# Designing a minibinder against the helical face of an MPN domain protein

The surface this binder covers is formed mainly by two helices of an MPN domain-containing protein from Bacilli. Leucine, isoleucine and phenylalanine side chains make a hydrophobic patch there, bordered by positively charged arginines and a lysine.

Target sequence: MEKIYEIQRIKQIVQEVEERHKIRCPEDAAKVAAHFIDDDDREVFFVMCLNTKNEVVAVHRCHIGSLNSSIVHPREVFKAAILNNSASIIVAHQHPSGDVTPSKEDVEMTRRLAEAGRILGIEVLDHLVINYKAEYTSLKERGFFS

Starting binder: SEIERQYREVLTIIREMLEDPRTREEVARKVKRNLQRVLAELKAGPQTPRAKGMIGLVERLIARVSAFLASLQ

The two are predicted to dock like this:
């Protein structure tokens, strides 16, 4: 029997910074996420892990099997959040087009993440559709968190 | 159902958390408190066969998280 391994890369890079990014509004989070977006044709998904002061303590880039979709499972999102001892998270992703209009799949994923967060006690504060210019749509502002 | 699938997915996350040696005690305690809150919500809601099944699953996970926490003492 052949084993199939999911390659999960949780890379923690220790960076010395004078101040952590504090998230007060969706724009703050979009700027942080945009820093990690390169000019890539692939859909990329980020988990920003926050402490109780709403400061970003880790950013995890999710890479999911690429053959036919960029489906993100709550399992991968919350594993990152748990390992980073997150009080809350903000998730963000980029469409390959650079269009920040949420799809129906984005809305459904947001609802799945929010409910999993409610059960786990790690609140999902927002889901952003972003691009490299830090343009964004906040699904929470659009009313998709309920 | 969609709700049942979400609960099973979260239960898998918790199982993996308990098996990962990097899991911190404070995270496990927080998860336990939230499982207890979820259990109370399920017991307060409609008692369908599905809800009763989910209650059983959540109760078993609370017991496993509790055993994990006890093992850290």
């Amino acid at each position: 029997m052949e084993k199939i391994y999911e390659i999960q890369r949780i890379k923690q890079i220790v960076q010395e910074v004078e101040e952590r990014h504090k998230i007060r509004c969706p724009e703050d989070a979009a700027k942080v996420a945009a820093h990690f977006i390169d000019d890539d044709d692939r859909e990329v998904f980020f988990v920003m892990c926050l402490n109780t002061k709403n400061e970003v303590v880790a950013v995890h880039r999710c890479h999911i099997g690429s053959l036919n979709s960029s489906i993100v499972h709550p399992r991968e999102v919350f594993k990152a959040a748990i390992l980073n001892n997150s009080a809350s998270i903000i998730v963000a992703h980029q469409h390959p087009s650079g269009d920040v209009t949420p799809s129906k799949e984005d809305v459904e994923m947001t609802r799945r993440l929010a409910e999993a967060g409610r059960i786990l006690g790690i609140e999902v504060l927002d889901h952003l559709v972003i691009n490299y210019k830090a343009e964004y749509t906040s699904l929470k502002e659009r009313g998709f968190f309920s | 159902s969609e709700i049942e699938r979400q609960y099973r997915e979260v239960l898998t996350i918790i199982r993996e958390m308990l098996e990962d040696p990097r899991t911190r005690e404070e995270v496990a305690r927080k998860v336990k408190r939230n499982l207890q809150r979820v259990l109370a919500e399920l017991k307060a809601g409609p008692q369908t066969p599905r809800a009763k099944g989910m209650i059983g699953l959540v109760e078993r996970l609370i017991a496993r998280v509790s055993a994990f926490l006890a093992s850290l003492q």

The 73-residue binder has three helices. Helix 1 lies across target P74, F78, A116, I119 and L120, while helix 2 runs from target N85 to R118. Every structure and every change in binding described here is computed, and none is measured.

Each trial makes a few substitutions in the reference, the best design so far, which is initially the starting binder.

## Trial 1: E to T at position 9, R to K at position 22

Binder E9, in helix 1, rests on target P74 and forms a salt bridge with target R112. Binder R22, in the following loop, leans on target L83.

The pair is predicted to impair binding. T9 keeps the proline contact but offers the arginine nothing in place of the salt bridge, and K22 finds no steady partner. Either loss could be responsible.

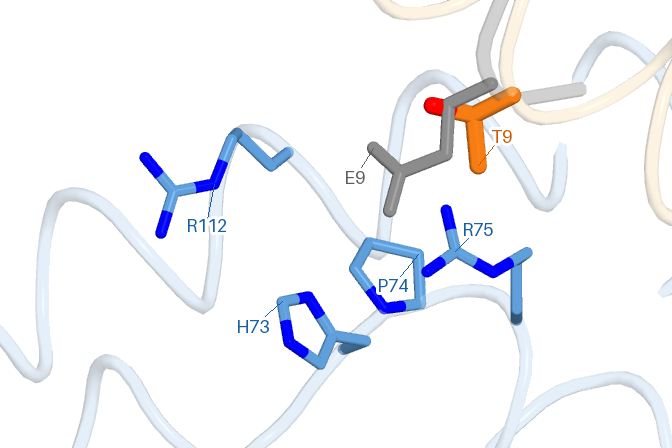
E to T at position 9, with the old side chain gray, the new one orange and target H73, P74, R75 and R112 blue. The close-ups each come from a single predicted structure, whose polar contacts are dashed; the text follows the consensus of the predictions, so the two can differ.

## Trial 2: I to L at position 14, D to A at position 20

Binder I14 sits against target L120, and the loop residue D20 grazes target K79 and L83.

This variant is a much poorer predicted binder, and it has no reliable placement on the target. Removing an acid near a lysine might matter, but such sparse original contacts do not explain so large a drop.

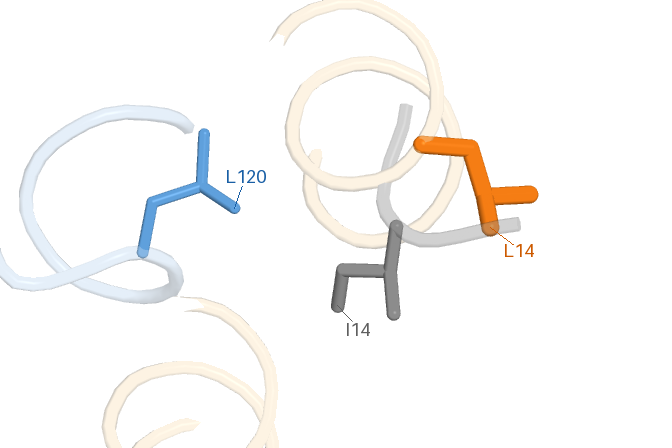
I to L at position 14 beside target L120, with the variant overlaid on the reference's pose.

## Trial 3: Y to Q at position 7, E to D at position 26

Binder Y7 touches target I119, while E26, in helix 2, hydrogen-bonds to target N85.

The substitutions are predicted to be harmless, though the reference stays. Q7 loses its contact, the shorter D26 hardly reaches N85, and binder E41 loses its salt bridge to target R118. These interactions may be dispensable, or binder M54 may compensate by settling onto I119.

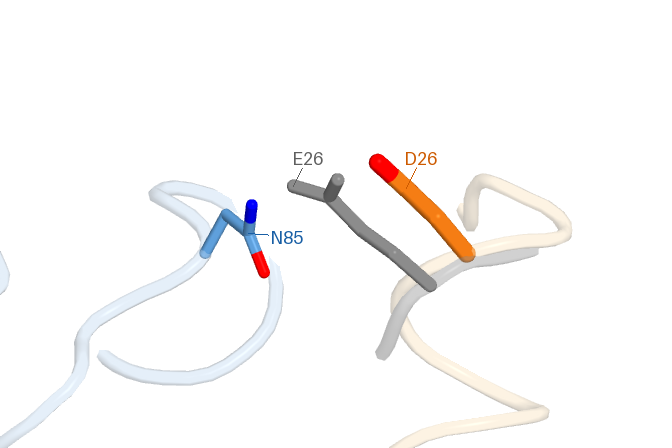
E to D at position 26, next to target N85.

## Trial 4: V to I at position 10, E to D at positions 26 and 41

Binder V10 nestles among target A116, I119 and L120. Binder E26 bonds to target N85, and E41 pairs with target R118.

The combination is predicted to diminish binding. Neither aspartate holds a contact, and I10 trades L120 for target E115. Binder Y7 and V31 gain contacts, while N34 slips off target L120 and G121. Since similar losses at 26 and 41 are tolerated in trial 3, the bulkier I10 is the likelier cause.

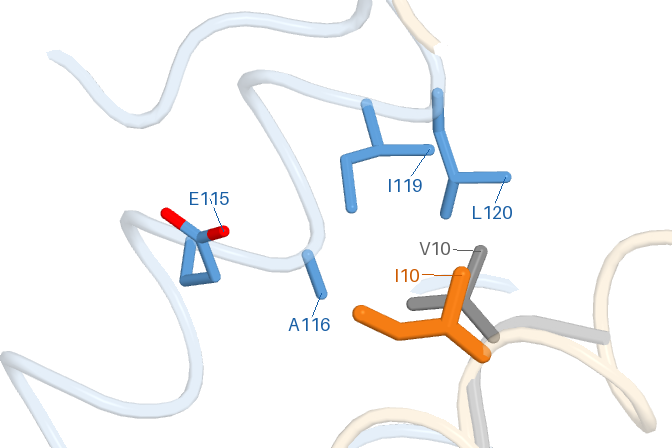
V to I at position 10, among target E115, A116, I119 and L120.

## Trial 5: R to V at position 22, N to D at position 34

Binder R22 contacts target L83, and N34, in helix 2, lies against target L120 and G121.

These substitutions are predicted to be very harmful, leaving the binding mode uncertain. A charge at 34 may be costly beside a leucine and backbone carbonyls, although the valine could also contribute.

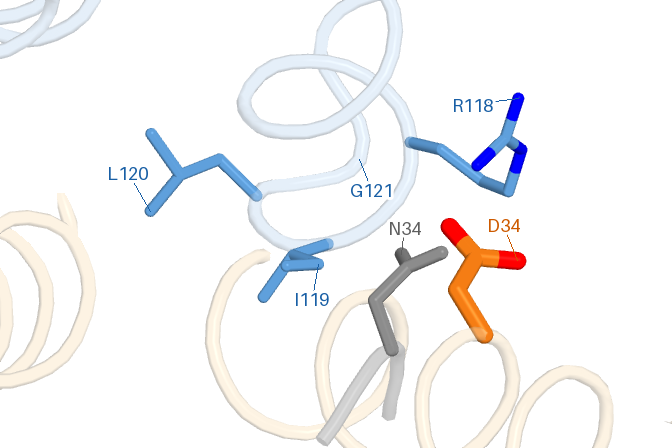
N to D at position 34, near target R118, I119, L120 and G121.

## Trial 6: Y to F at position 7, E to Q at position 16, S to N at position 66

Binder Y7 meets target I119 and E16 meets target R75. Binder S66, in helix 3, has no steady target partner.

The result is a poorer predicted binder, even though binder K30 gains a hydrogen bond to target G121. F7 and Q16 only brush their partners, and N66 remains clear of the target. Position 7 has already tolerated losing its contact, so the missing negative charge beside R75 is a plausible explanation.

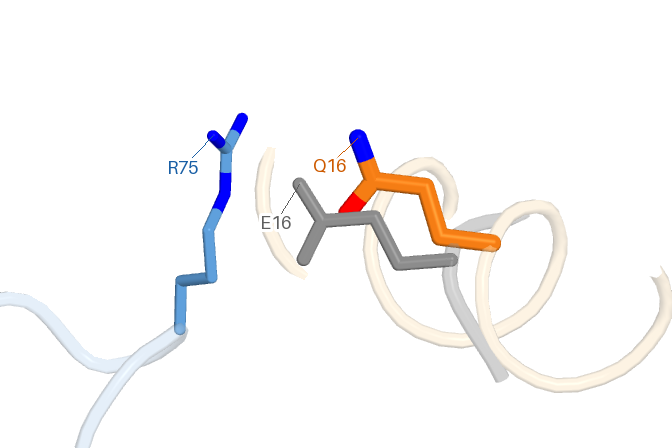
E to Q at position 16, beside target R75.

## Trial 7: R to D at position 22, E to R at position 41

Binder R22 lies on target L83, and E41 forms its salt bridge with target R118.

Reversing both charges is predicted to impair binding severely, and no dependable pose emerges. R41 could repel R118, while a short, charged D22 is a poor match for a leucine.

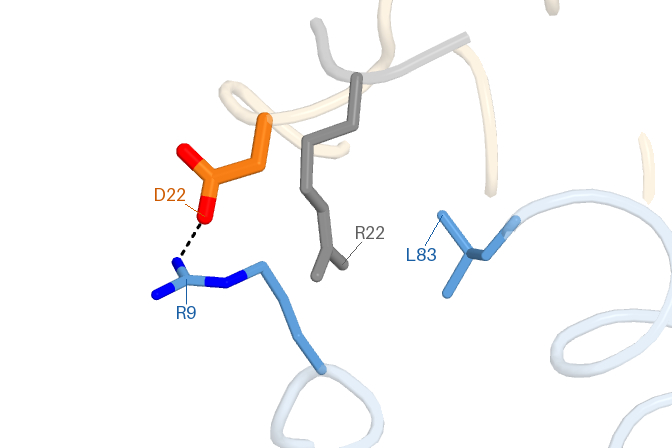
R to D at position 22, with target R9 and L83.

## Trial 8: I to Y at position 13, E to Y at position 16

Binder I13 fits among target P74, R75, F78 and L120. One turn along helix 1, E16 touches target R75.

The double substitution is predicted to be very harmful, and the model cannot place the binder with confidence. A tyrosine at 13 may be too large for that space, and the one at 16 removes an acid beside the arginine.

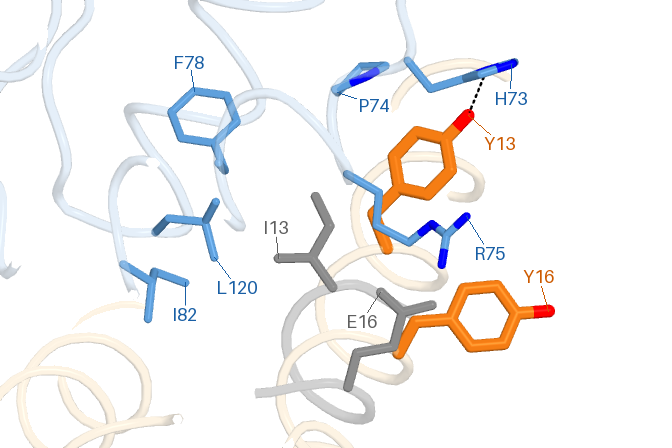
I to Y at position 13 and E to Y at position 16, with target P74, R75, F78 and L120 among the neighbors.

## Trial 9: T to S at position 12, R to A at position 22, E to R at position 41

Binder T12 rests against target R75, R22 against target L83, and E41 pairs with target R118.

Together the substitutions are predicted to diminish binding. The smaller S12 and A22 scarcely reach their partners and R41 has none, although binder N34 gains a hydrogen bond to the backbone of target L120. Several small losses probably add up. A pose survives with R41 here, so that residue alone is unlikely to explain trial 7.

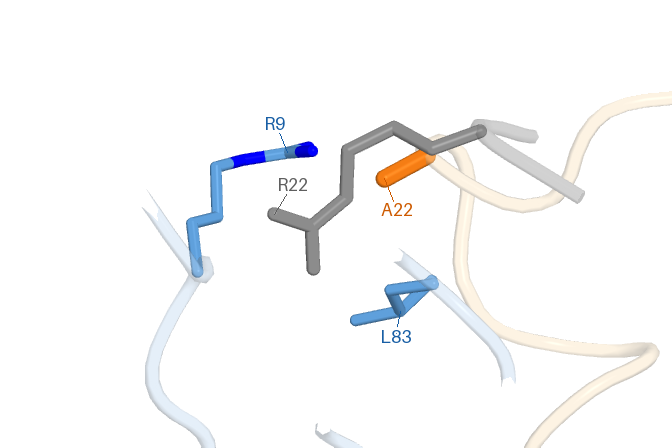
R to A at position 22, near target R9 and L83.

## Trial 10: Q to W at position 6, I to Q at position 13, K to M at position 30

Binder Q6 contacts target R112 and E115, and I13 occupies the hydrophobic patch. Binder K30 hydrogen-bonds to the backbone of target S86.

This is a far poorer predicted binder, with no trustworthy pose. Glutamine may suit the greasy surroundings of position 13 badly, but the bulk of W6 and the inability of the M30 side chain to donate a hydrogen bond are also candidates.

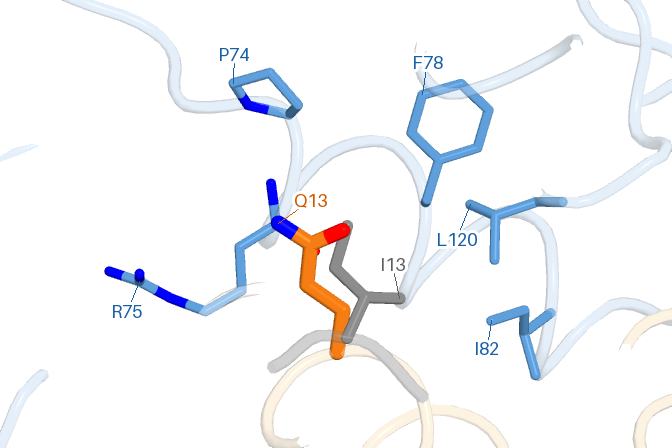
I to Q at position 13 among target P74, R75, F78, I82 and L120, with the variant overlaid on the reference's pose.

## Trial 11: E to R at positions 2 and 9, V to K at position 10

Binder E2 grazes target R112, E9 forms a salt bridge with it, and V10 sits on target A116, I119 and L120.

The set is predicted to diminish binding sharply, and the binder's placement becomes unreliable. Two arginines near R112 probably cause repulsion, while K10 would bring a charge into a nonpolar site.

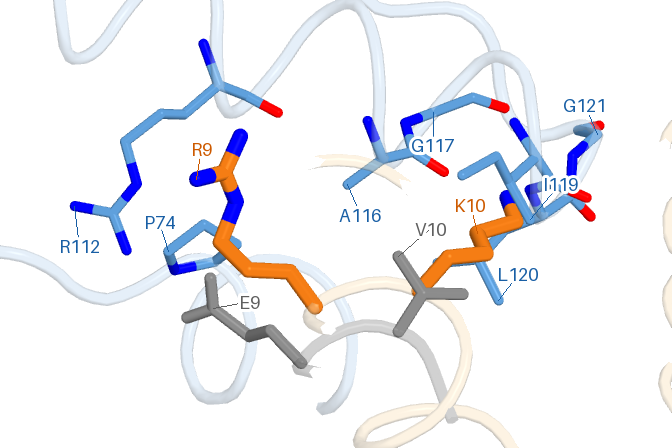
E to R at position 9 and V to K at position 10 near target R112, A116, I119 and L120, overlaid on the reference's pose.

## Trial 12: I to G at position 14, R to Q at position 37

Binder I14 touches target L120. Binder R37 hydrogen-bonds to the backbone of target R118, close to that residue's positive charge.

The pair is predicted to be harmless, and the reference is unchanged. Neither new residue keeps a steady contact. Relief of repulsion at 37 may offset the losses, and the I14 contact appears dispensable, so losing it would not by itself explain trial 2.

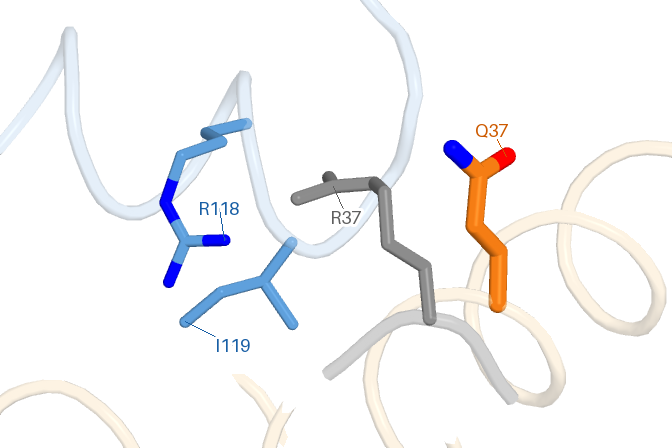
R to Q at position 37, beside target R118 and I119.

## Trial 13: I to L at position 13, R to K at position 24, R to Y at position 37

Binder I13 contacts target P74, R75, F78 and L120. In helix 2, R24 lies on target N85 and R37 bonds to the backbone of target R118.

The variant is predicted to impair binding. L13 keeps R75 and F78 but exchanges P74 and L120 for target K79 and I82. K24 loses its contact, and Y37 only skims R118. Leucine's different branching may spoil the fit, though the loss at 24 could matter too.

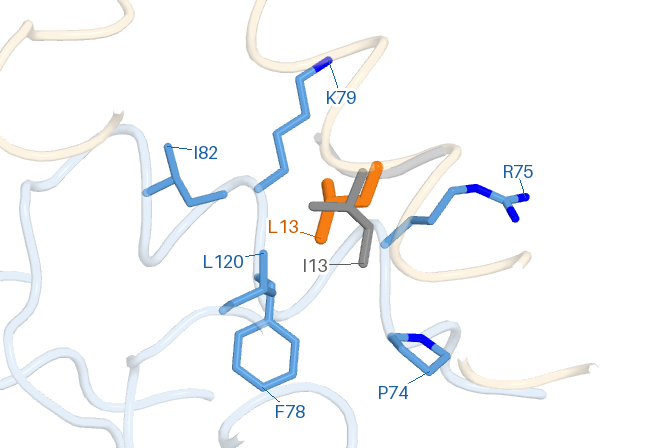
I to L at position 13, among target P74, R75, F78, K79, I82 and L120.

## Trial 14: I to N at position 13, M to L at position 17

Binder I13 sits in the hydrophobic patch, and M17 reaches target I82.

These substitutions are predicted to be very harmful, with no well-defined complex. As in trial 10, an amide probably matches the site at 13 poorly, but an effect of L17 cannot be excluded.

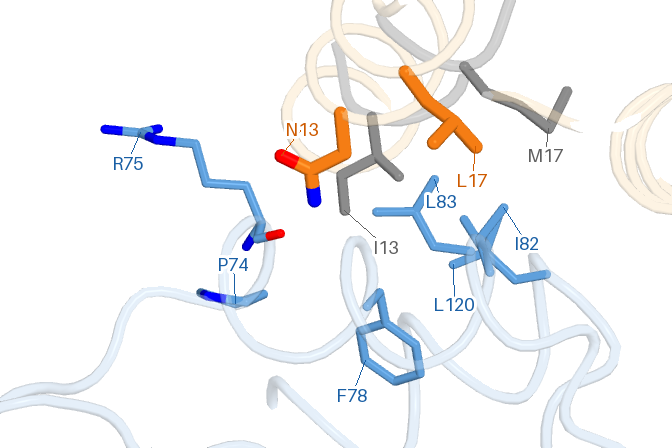
I to N at position 13 and M to L at position 17, facing target P74, R75, F78, I82, L83 and L120.

## Trial 15: Y to N at position 7, E to Y at position 9

Binder Y7 rests on target I119. Binder E9 touches target P74 and pairs with target R112.

The pair is predicted to boost binding greatly, and this design becomes the reference. N7 has no steady contact, while Y9 lies against R112. The binder shifts, so that its M17 now covers target R75, F78 and K79, and its I13 leaves target R75, F78 and L120.

An aromatic ring offers an arginine a broad surface, which the threonine of trial 1 cannot. That may more than repay the lost salt bridge, although the two substitutions are not separated here.

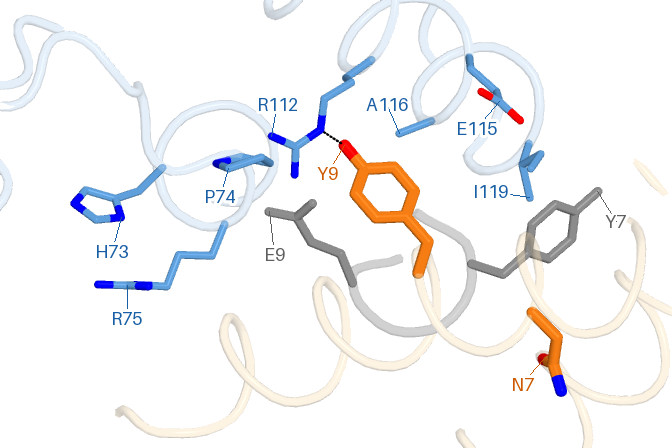
E to Y at position 9 and Y to N at position 7, with target P74, R112, E115, A116 and I119 nearby.

## Trial 16: N to Y at position 7, T to D at position 23, R to E at position 64

In the new reference, binder N7 and R64, the latter in helix 3, have no steady target contacts. The loop residue T23 grazes target K79 and L83.

The set is predicted to improve binding and is carried forward. D23 forms a salt bridge with K79, while Y7 and E64 make no steady contact. Binder R5 now pairs with target E115, and Y9 adds contact with E115 and a hydrogen bond to the backbone of target R112.

The new charge pairs are a likely source of the gain. With position 7 restored, Y9 also looks like the important substitution of trial 15.

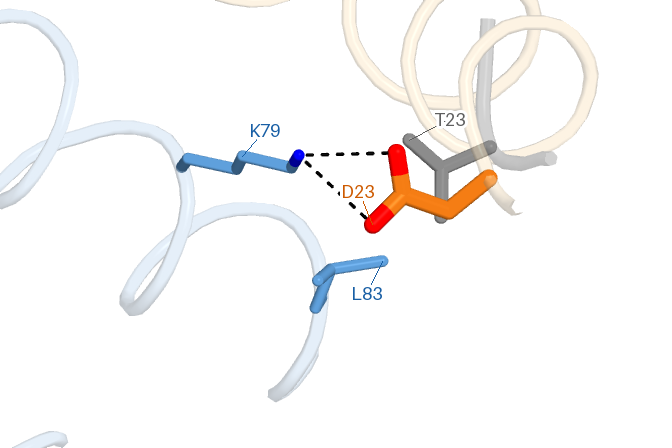
T to D at position 23, beside target K79 and L83.

## The resulting design

The design from trial 16 is the best overall: SEIERQYRYVLTIIREMLEDPRDREEVARKVKRNLQRVLAELKAGPQTPRAKGMIGLVERLIAEVSAFLASLQ

It is a much better predicted binder than the start, with a confidently modelled interface. Three substitutions remain: E to Y at position 9, T to D at position 23 and R to E at position 64.

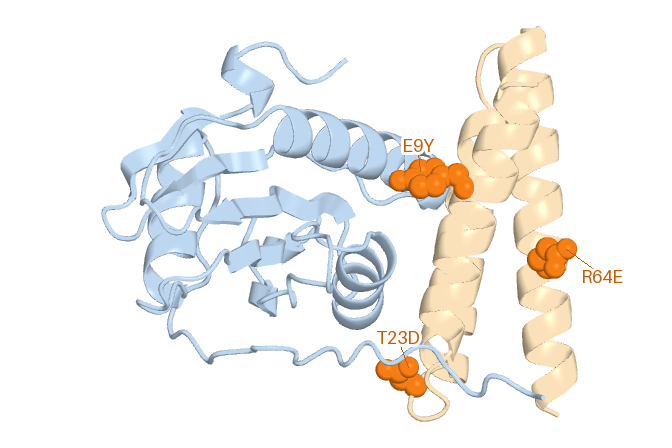
The whole final complex, with the target pale blue, the binder pale orange and side chains that differ from the start as orange spheres.

## What this target wants

The predictions favor a hydrophobic center carried by helix 1. That means a compact valine at binder position 10 against target A116, I119 and L120, an isoleucine at 13 by target P74, and a flexible methionine at 17 across target R75, F78 and K79. They also favor a tyrosine at 9, lying along target R112, E115 and A116.

Around the rim, the preferred design matches charges, with binder E16 to target R75, D23 to target K79 and R5 to target E115. Binder K30, N34 and R37 add hydrogen bonds to the target's backbone. Positions 7, 14, 26 and 37 each tolerate at least one replacement.

The predictions discourage polar or bulky residues at 13, charges at 10 or 34, and new positive charges facing target R112 or R118. Every variant that replaces binder R22 also fares worse. Because substitutions always come in groups, these preferences are inferences and not isolated effects.